User: The target is a bacterial transcriptional regulator of the Cro/CI family.

Target sequence: MPIAVKLGVMMAERNVKSKDLAAYIGITEANLSLLKQGKVKGVRFETLEKICEFLDCEPGDILRIDRRGSSEQTD

Starting nanobody, numbered sequentially: QVQLVESGGGLVQPGGSLRLSCAASGSFDRIAKMGWYRQAPGEQRESVASMFEGGTTRYADSVKGRFTISRDNAKNTVALQMNSLKPEDTAVYYCHAIILVEDPVEQYWGQGTQVTVSS

Modelled complex:
């Protein structure tokens, strides 16, 4: 089952700019874009912690198991 | 350097109200996020309320409908209006902000203010 990355949804809900989040977590905006698209093999716990600190959320709000027929359809 | 200066804590009876305030001072570009965490003894620190630069707010489920975060951008200040306080709200409340100085973007914490809700 692929991991669904909901980072883009969370950023939109909080109206957070990619430039600011990328700078806070210490990655490029290009790499943040890949993470938002789920085009990565993993994410460091340190990075996940900083994302959650910025967005005021939990890791489970960012990373979900995509269970066909049980999860909502999102981009 | 940036400092968060907070005020407004104290002792109050159940059902009462308090208003916390936090002001950011120092040299910085802008505040991306500002809000409040709390921690009771022996507990993990938890987010209470946040306000993002664009005005979006977020609240912990345990305080929704009772607490309201507001801001005054001209003074780089956020306030937390806490109504219908319960003993479970007893904790040290910490102002927290994520601030763009120039480079890097970093987080900042206030010293904490005690809120005690007791009969």
């Amino acid at each position: 089952m692929p991991i669904a990355v909901k980072l883009g949804v969370m950023m939109a809900e909080r109206n957070v700019k990619s430039k600011d989040l990328a700078a806070y977590i210490g990655i490029t905006e290009a790499n943040l874009s890949l993470l938002k698209q789920g085009k990565v093999k993993g994410v460091r716990f340190e990075t996940l912690e900083k994302i959650c600190e910025f967005l005021d959320c939990e890791p489970g709000d960012i990373l979900r198991i995509d269970r066909r027929g049980s999860s909502e359809q999102t981009d | 350097q940036v400092q968060l200066v907070e005020s407004g804590g104290g002792l109050v009876q159940p059902g009462g109200s308090l208003r916390l305030s936090c002001a950011a001072s120092g040299s910085f570009d802008r505040i991306a996020k500002m809000g409040w965490y709390r921690q009771a003894p022996g507990e993990q620190r938890e987010s209470v309320a946040s306000m993002f630069e664009g005005g979006t707010t977020r609240y912990a489920d345990s305080v929704k409908g009772r607490f309201t975060i507001s801001r005054d951008n001209a003074k780089n200040t956020v306030a937390l209006q806490m109504n219908s306080l319960k003993p479970e709200d007893t904790a040290v409340y910490y102002c927290h902000a994520i601030i763009l100085v120039e480079d890097p973007v970093e987080q900042y914490w206030g010293q904490g203010t005690q809120v005690t809700v007791s009969s």

Model: All structures and outcomes here are computed predictions, untested by experiment.

User: What does changing the binder's glycine 54 to arginine do? This CDR2 glycine only grazes the target's Asn15.

Model: The change is predicted to be helpful, so this variant becomes the reference, the best design so far. Arginine hydrogen-bonds to Asn15 and lies against it and the target's Lys17. Reaching this loop apparently outweighs having two positive charges close together.

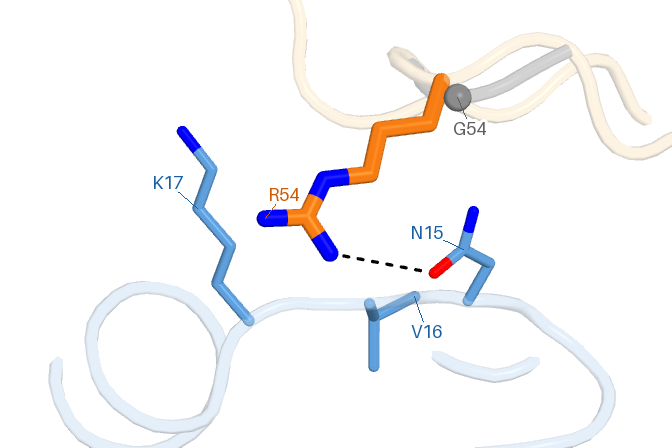
Glycine 54 to arginine near the target's Asn15 and Lys17, with the old side chain gray, the new one orange and target residues blue. In every panel, a dashed line is a polar contact in that particular model; the text goes by what most predictions agree on, which may be fewer bonds.

User: And serine 50 to lysine? This CDR2 serine sits against the target's Asp56 and hydrogen-bonds to it.

Model: That is predicted to be very harmful. Despite its opposite charge, lysine hardly reaches Asp56, although the binder's Arg58 gains a hydrogen bond to that residue's backbone. Lysine is probably too long to replace serine's close-range bond.

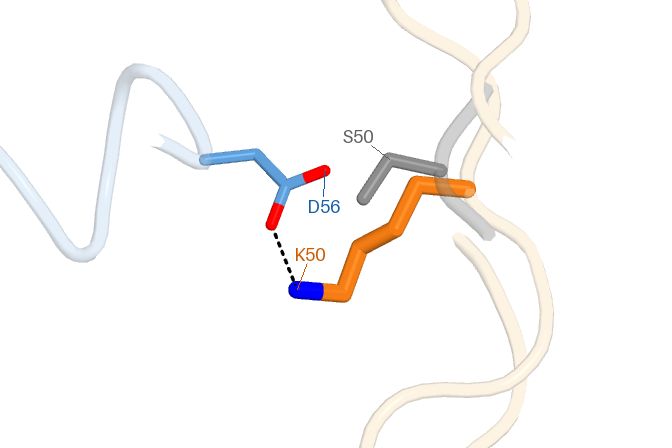
Serine 50 to lysine beside the target's Asp56.

User: What about arginine 54 to histidine, isoleucine 98 to leucine and glutamate 106 to glutamine together? Arg54 holds the target's Asn15 and Lys17. In CDR3, Ile98 meets the target's Tyr24 and Phe54, while Glu106 brushes Tyr24.

Model: The combination is predicted to be very harmful. Histidine loses the hydrogen bond and only skims the target, leucine keeps both aromatic partners, and glutamine makes no lasting contact. Losing arginine's reach is a plausible cause, but the changes are not separated.

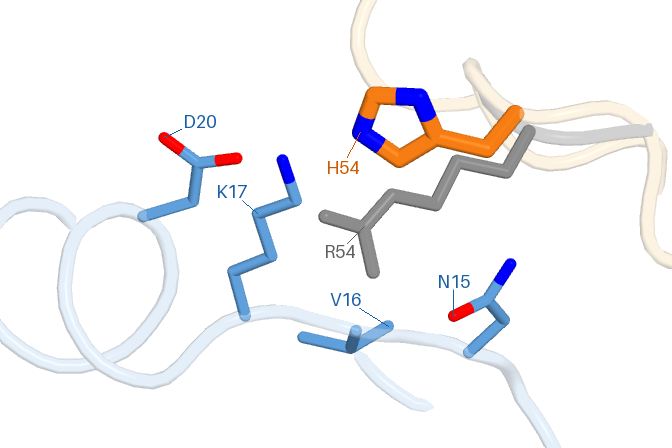
Arginine 54 to histidine near the target's Asn15, Lys17 and Asp20.

User: Arg30 in CDR1 forms a salt bridge with the target's Asp20, near its Lys17. How does arginine 30 to isoleucine fare?

Model: Substantial harm is predicted. Isoleucine has no stable contact with the target. The salt bridge seems worth more than any relief from repulsion by Lys17.

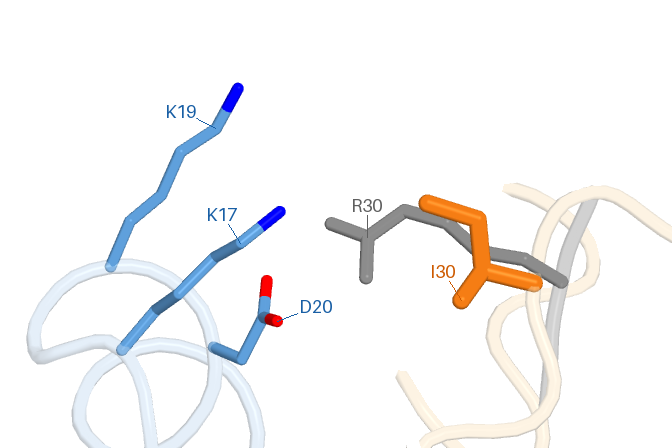
Arginine 30 to isoleucine near the target's Lys17 and Asp20.

User: What of phenylalanine 52 to serine? This CDR2 ring rests against the target's Arg14, Val16 and Leu55.

Model: This is predicted to be severely harmful. The variant has no reliable placement on the target, so its contacts cannot be read. A small polar residue probably leaves this largely nonpolar patch unfilled.

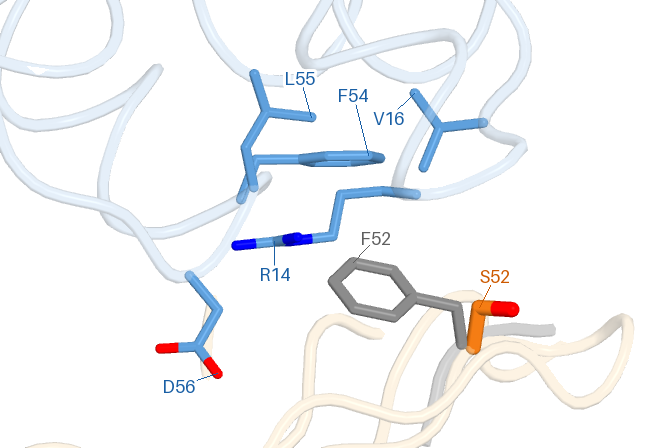
Phenylalanine 52 to serine, overlaid on the reference pose, near the target's Arg14, Val16 and Leu55.

User: And valine 105 to tyrosine, where CDR3 meets Ala23 and Tyr24 on a target helix?

Model: The prediction is that it is very harmful. The binder's position becomes uncertain, perhaps because a large, rigid ring cannot fit against the helix.

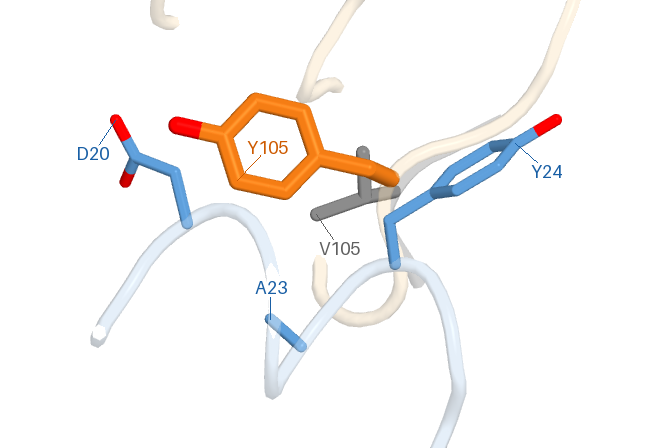
Valine 105 to tyrosine, overlaid on the reference pose, near the target's Ala23 and Tyr24.

User: Gln107 in CDR3 also leans on the target's Tyr24. What happens with glutamine 107 to aspartate?

Model: It is predicted to be harmless, without a gain, so the reference stays. Aspartate keeps the contact and adds a hydrogen bond to Tyr24. That bond may only repay the cost of drawing a charge away from water.

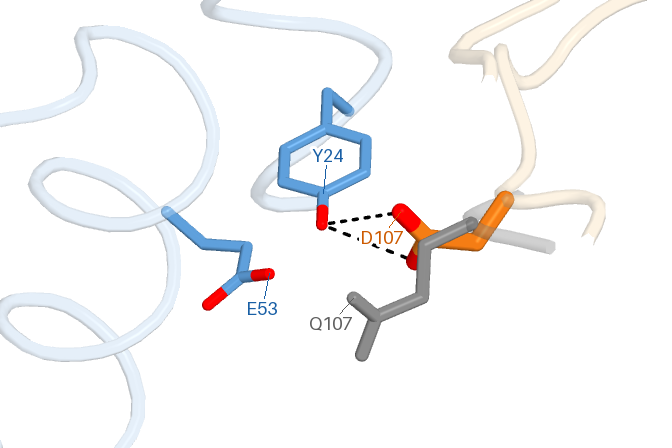
Glutamine 107 to aspartate near the target's Tyr24 and Glu53.

User: How about valine 105 to leucine, again at the target's Ala23 and Tyr24?

Model: This variant is predicted to be harmless, about level with the reference, and is not kept. Leucine retains Tyr24 and trades Ala23 for the target's Asp20 and Phe54. The site seems to accept a modestly larger aliphatic side chain, though not tyrosine's ring.

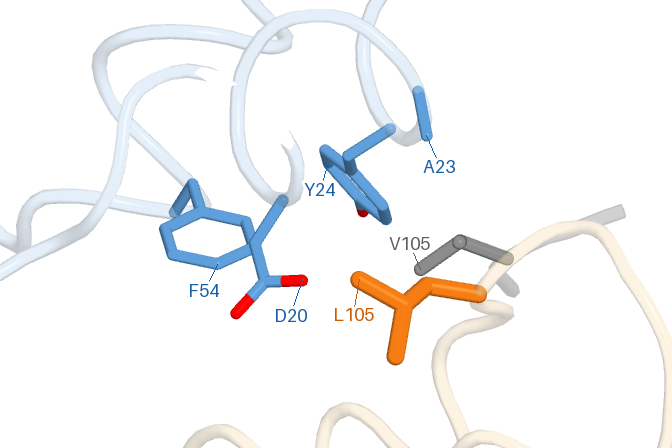
Valine 105 to leucine near the target's Asp20, Ala23, Tyr24 and Phe54.

User: Suppose we combine arginine 54 to glycine, arginine 58 to methionine and isoleucine 98 to glycine? Arg54 holds the target's Asn15 and Lys17, and Ile98 its Tyr24 and Phe54. Arg58, in CDR2, lies along the target's Arg14 and forms a salt bridge with its Asp56.

Model: Together they are predicted to be very harmful, and no dependable pose emerges. The variant strips polar and nonpolar contacts at once, so no single change can be blamed.

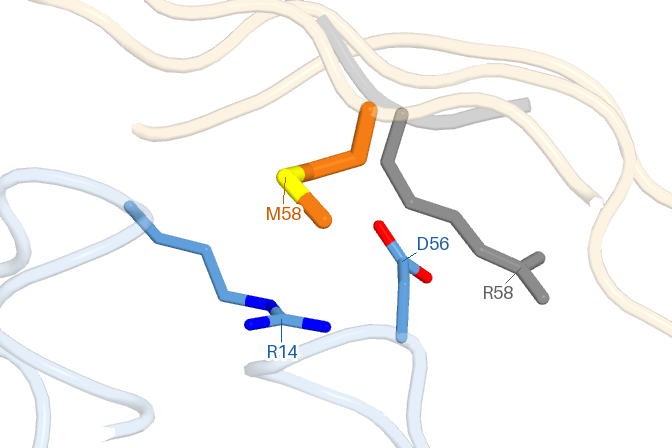
Arginine 58 to methionine near the target's Arg14 and Asp56.

User: What does alanine 32 to leucine do? This CDR1 alanine touches the target's Phe54.

Model: Leucine is predicted to be helpful and joins Arg54 in the new reference. It contacts the target's Asp20 as well as Phe54, and the binder's Lys33 also settles against that ring. Fuller nonpolar packing likely explains the gain, even though Arg54 loses its hydrogen bond to Asn15 here.

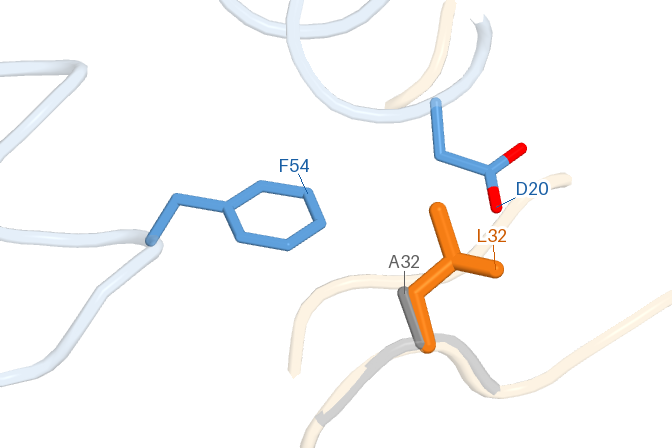
Alanine 32 to leucine near the target's Asp20 and Phe54.

User: And arginine 58 to glutamine alone? Arg58 pairs with the target's Asp56 but sits near its like-charged Arg14.

Model: The change is predicted to be strongly harmful. Glutamine touches both and hydrogen-bonds to Arg14, but cannot form the salt bridge. The binder's Lys33 pairs with Asp56 instead, and its Ser50 fits less closely there. The original arrangement around Asp56 appears more valuable than removing the repulsion.

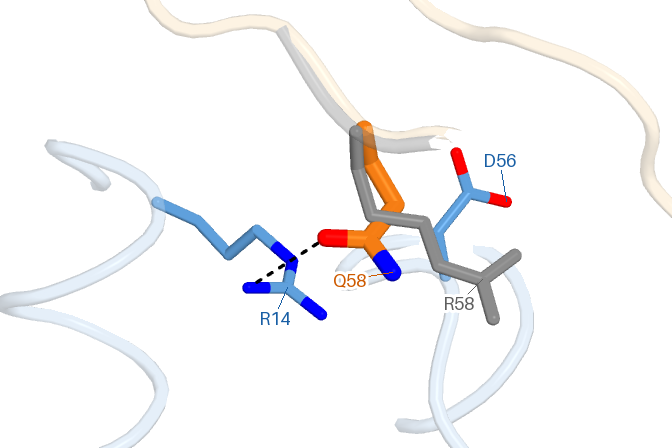
Arginine 58 to glutamine near the target's Arg14 and Asp56.

User: What about threonine 56 to alanine, glutamate 102 to arginine and glutamate 106 to aspartate? Thr56 in CDR2 touches the target's Arg14, Glu102 in CDR3 has no regular partner, and Glu106 brushes the target's Tyr24.

Model: The set is predicted to be harmless but no improvement, and is not carried forward. Alanine still meets Arg14, arginine stays free, and aspartate still brushes Tyr24. The similar contacts fit the result, though opposing effects could cancel.

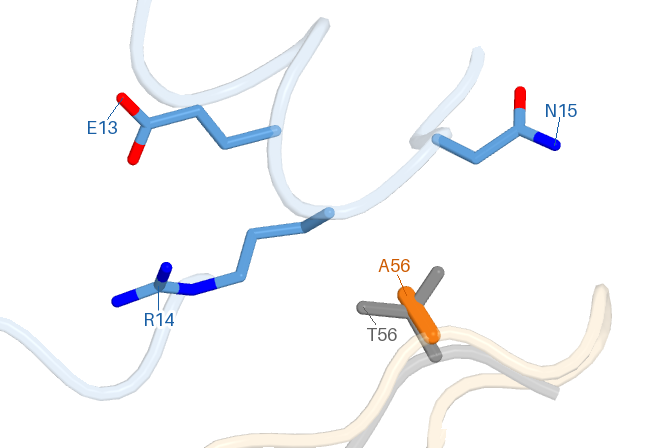
Threonine 56 to alanine near the target's Arg14.

User: In this reference, Arg54 lies against the target's Asn15 and Lys17 and forms a salt bridge with its Asp20. How does arginine 54 to glutamate fare?

Model: Reversing the charge is predicted to be very harmful. Glutamate keeps touching Asn15 and pairs with Lys17, but gives up Asp20. An acid may be unwelcome near Asp20 and the binder's own Glu53, whereas arginine has the reach and charge to span the site.

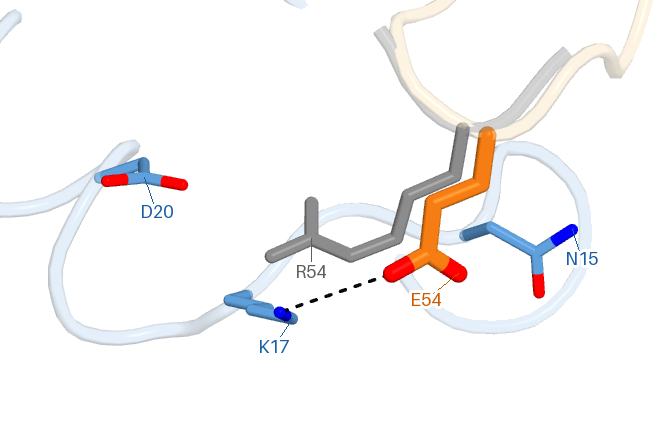
Arginine 54 to glutamate near the target's Asn15, Lys17 and Asp20.

User: What about phenylalanine 52 to valine, at the target's Arg14, Val16 and Leu55?

Model: Valine is predicted to be highly harmful. It makes only glancing contact with the target's Arg14, Val16 and Phe54, and loses Leu55. Being nonpolar is apparently not enough without the size to fill the patch.

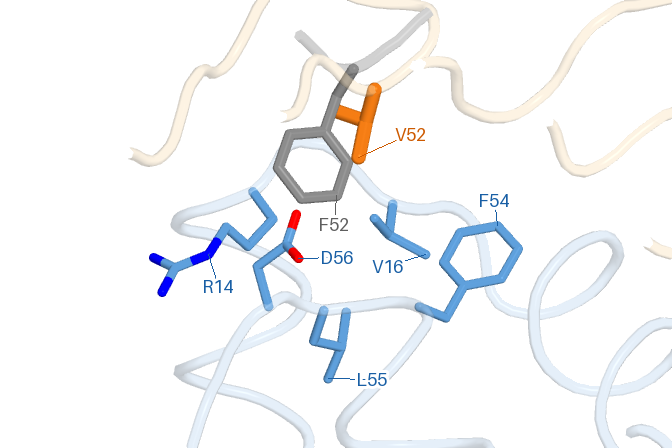
Phenylalanine 52 to valine near the target's Arg14, Val16, Phe54 and Leu55.

User: And glutamate 102 to arginine, proline 104 to isoleucine and glutamate 106 to aspartate? Of these CDR3 residues, only Glu106 reaches the target, brushing Tyr24.

Model: This trio is predicted to be helpful, and the reference takes on all three. Arg102 and Ile104 have no lasting target contact, and Asp106 still just brushes Tyr24, so contacts do not explain the gain. Replacing proline might let the loop settle differently, but no variant tests that alone.

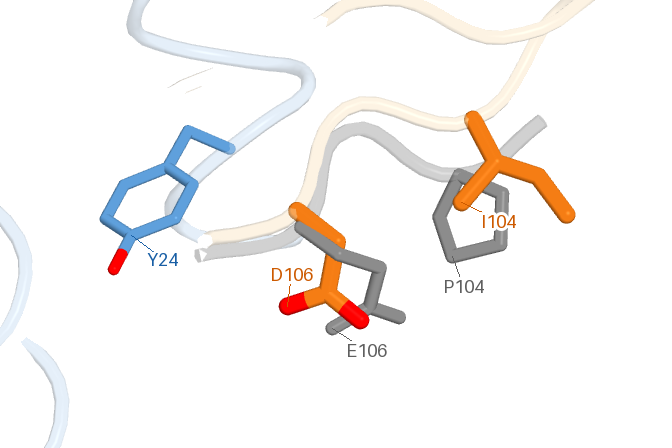
Glutamate 106 to aspartate and proline 104 to isoleucine near the target's Tyr24.

User: Phe52 now contacts the target's Arg14, Val16, Phe54 and Leu55. What does phenylalanine 52 to leucine do?

Model: It is predicted to be very harmful. Leucine keeps Arg14 and Phe54 but loses Val16 and Leu55, and the binder's Arg58 loses its salt bridge to the target's Asp56. As with serine and valine, the smaller side chain probably cannot cover what the ring does.

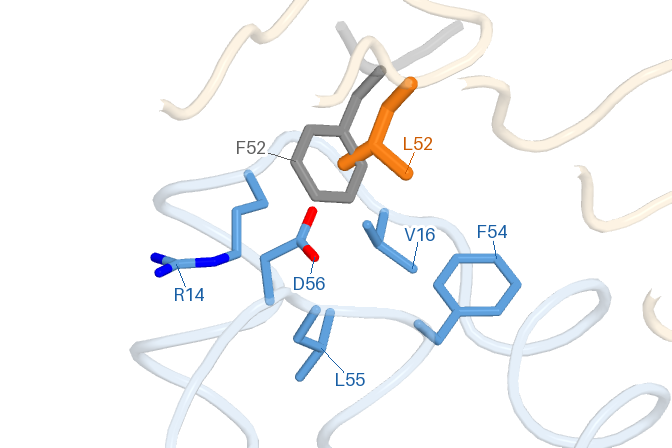
Phenylalanine 52 to leucine near the target's Arg14, Val16, Phe54 and Leu55.

User: What about glutamate 53 to arginine, threonine 56 to tyrosine and arginine 58 to histidine, all in CDR2? Glu53 sits near the target's like-charged Asp20, Thr56 touches its Arg14, and Arg58 meets its Arg14 and Asp56.

Model: The variant is predicted to be very harmful. Arg53 finds no partner, while Tyr56 touches the target's Glu13 and hydrogen-bonds to Arg14. His58 contacts Asp56 without the salt bridge. That loss echoes the glutamine variant and may contribute, but the other changes could too.

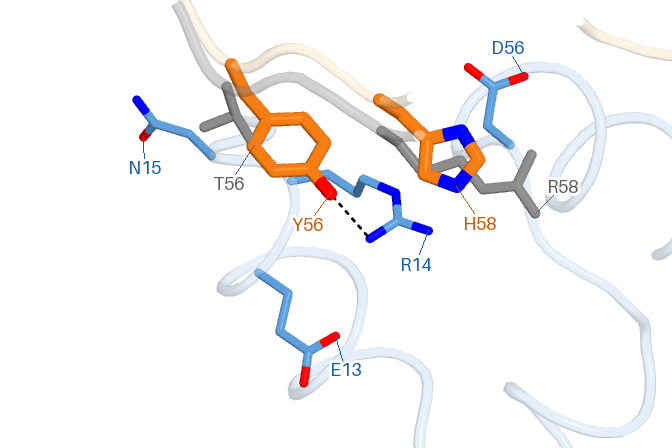
Threonine 56 to tyrosine and arginine 58 to histidine near the target's Glu13, Arg14 and Asp56.

User: Which design is best overall, and what does this target want?

Model: The best carries Leu32, Arg54, Arg102, Ile104 and Asp106. It is predicted to be far better than the start, with a confidently modelled interface.

Final sequence: QVQLVESGGGLVQPGGSLRLSCAASGSFDRILKMGWYRQAPGEQRESVASMFERGTTRYADSVKGRFTISRDNAKNTVALQMNSLKPEDTAVYYCHAIILVRDIVDQYWGQGTQVTVSS

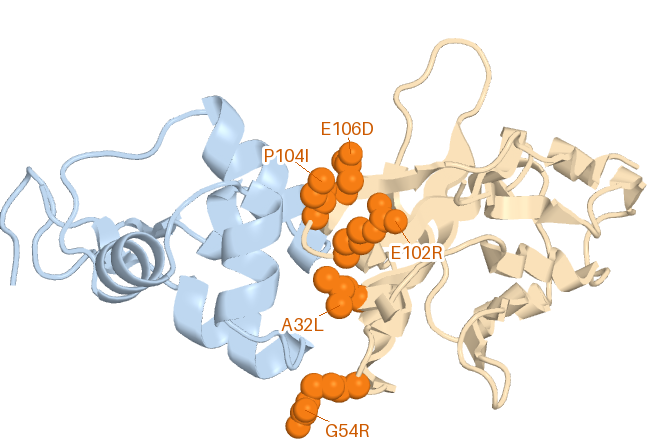
The final complex, with the target pale blue, the binder pale orange and side chains that differ from the start as orange spheres.

The predictions favor well-fitted nonpolar side chains. The binder's Phe52 covers the target's Arg14, Val16, Phe54 and Leu55, and Leu32 adds to the contact with Phe54. Valine or leucine suits binder position 105 beside the target's Tyr24, which also meets Ile98 and Gln107, the latter replaceable by aspartate.

Around this core, they favor the binder's Arg30 for the target's Asp20, Arg54 for its Asn15 loop, and Arg58 with the small, polar Ser50 for its Asp56. The binder's Ser47 also hydrogen-bonds to Asp56, and Lys33 to the target's Glu53 backbone, though neither is varied.

They argue against shrinking Phe52, placing lysine at 50 or tyrosine at 105, and replacing those arginines merely because a positive target residue is nearby.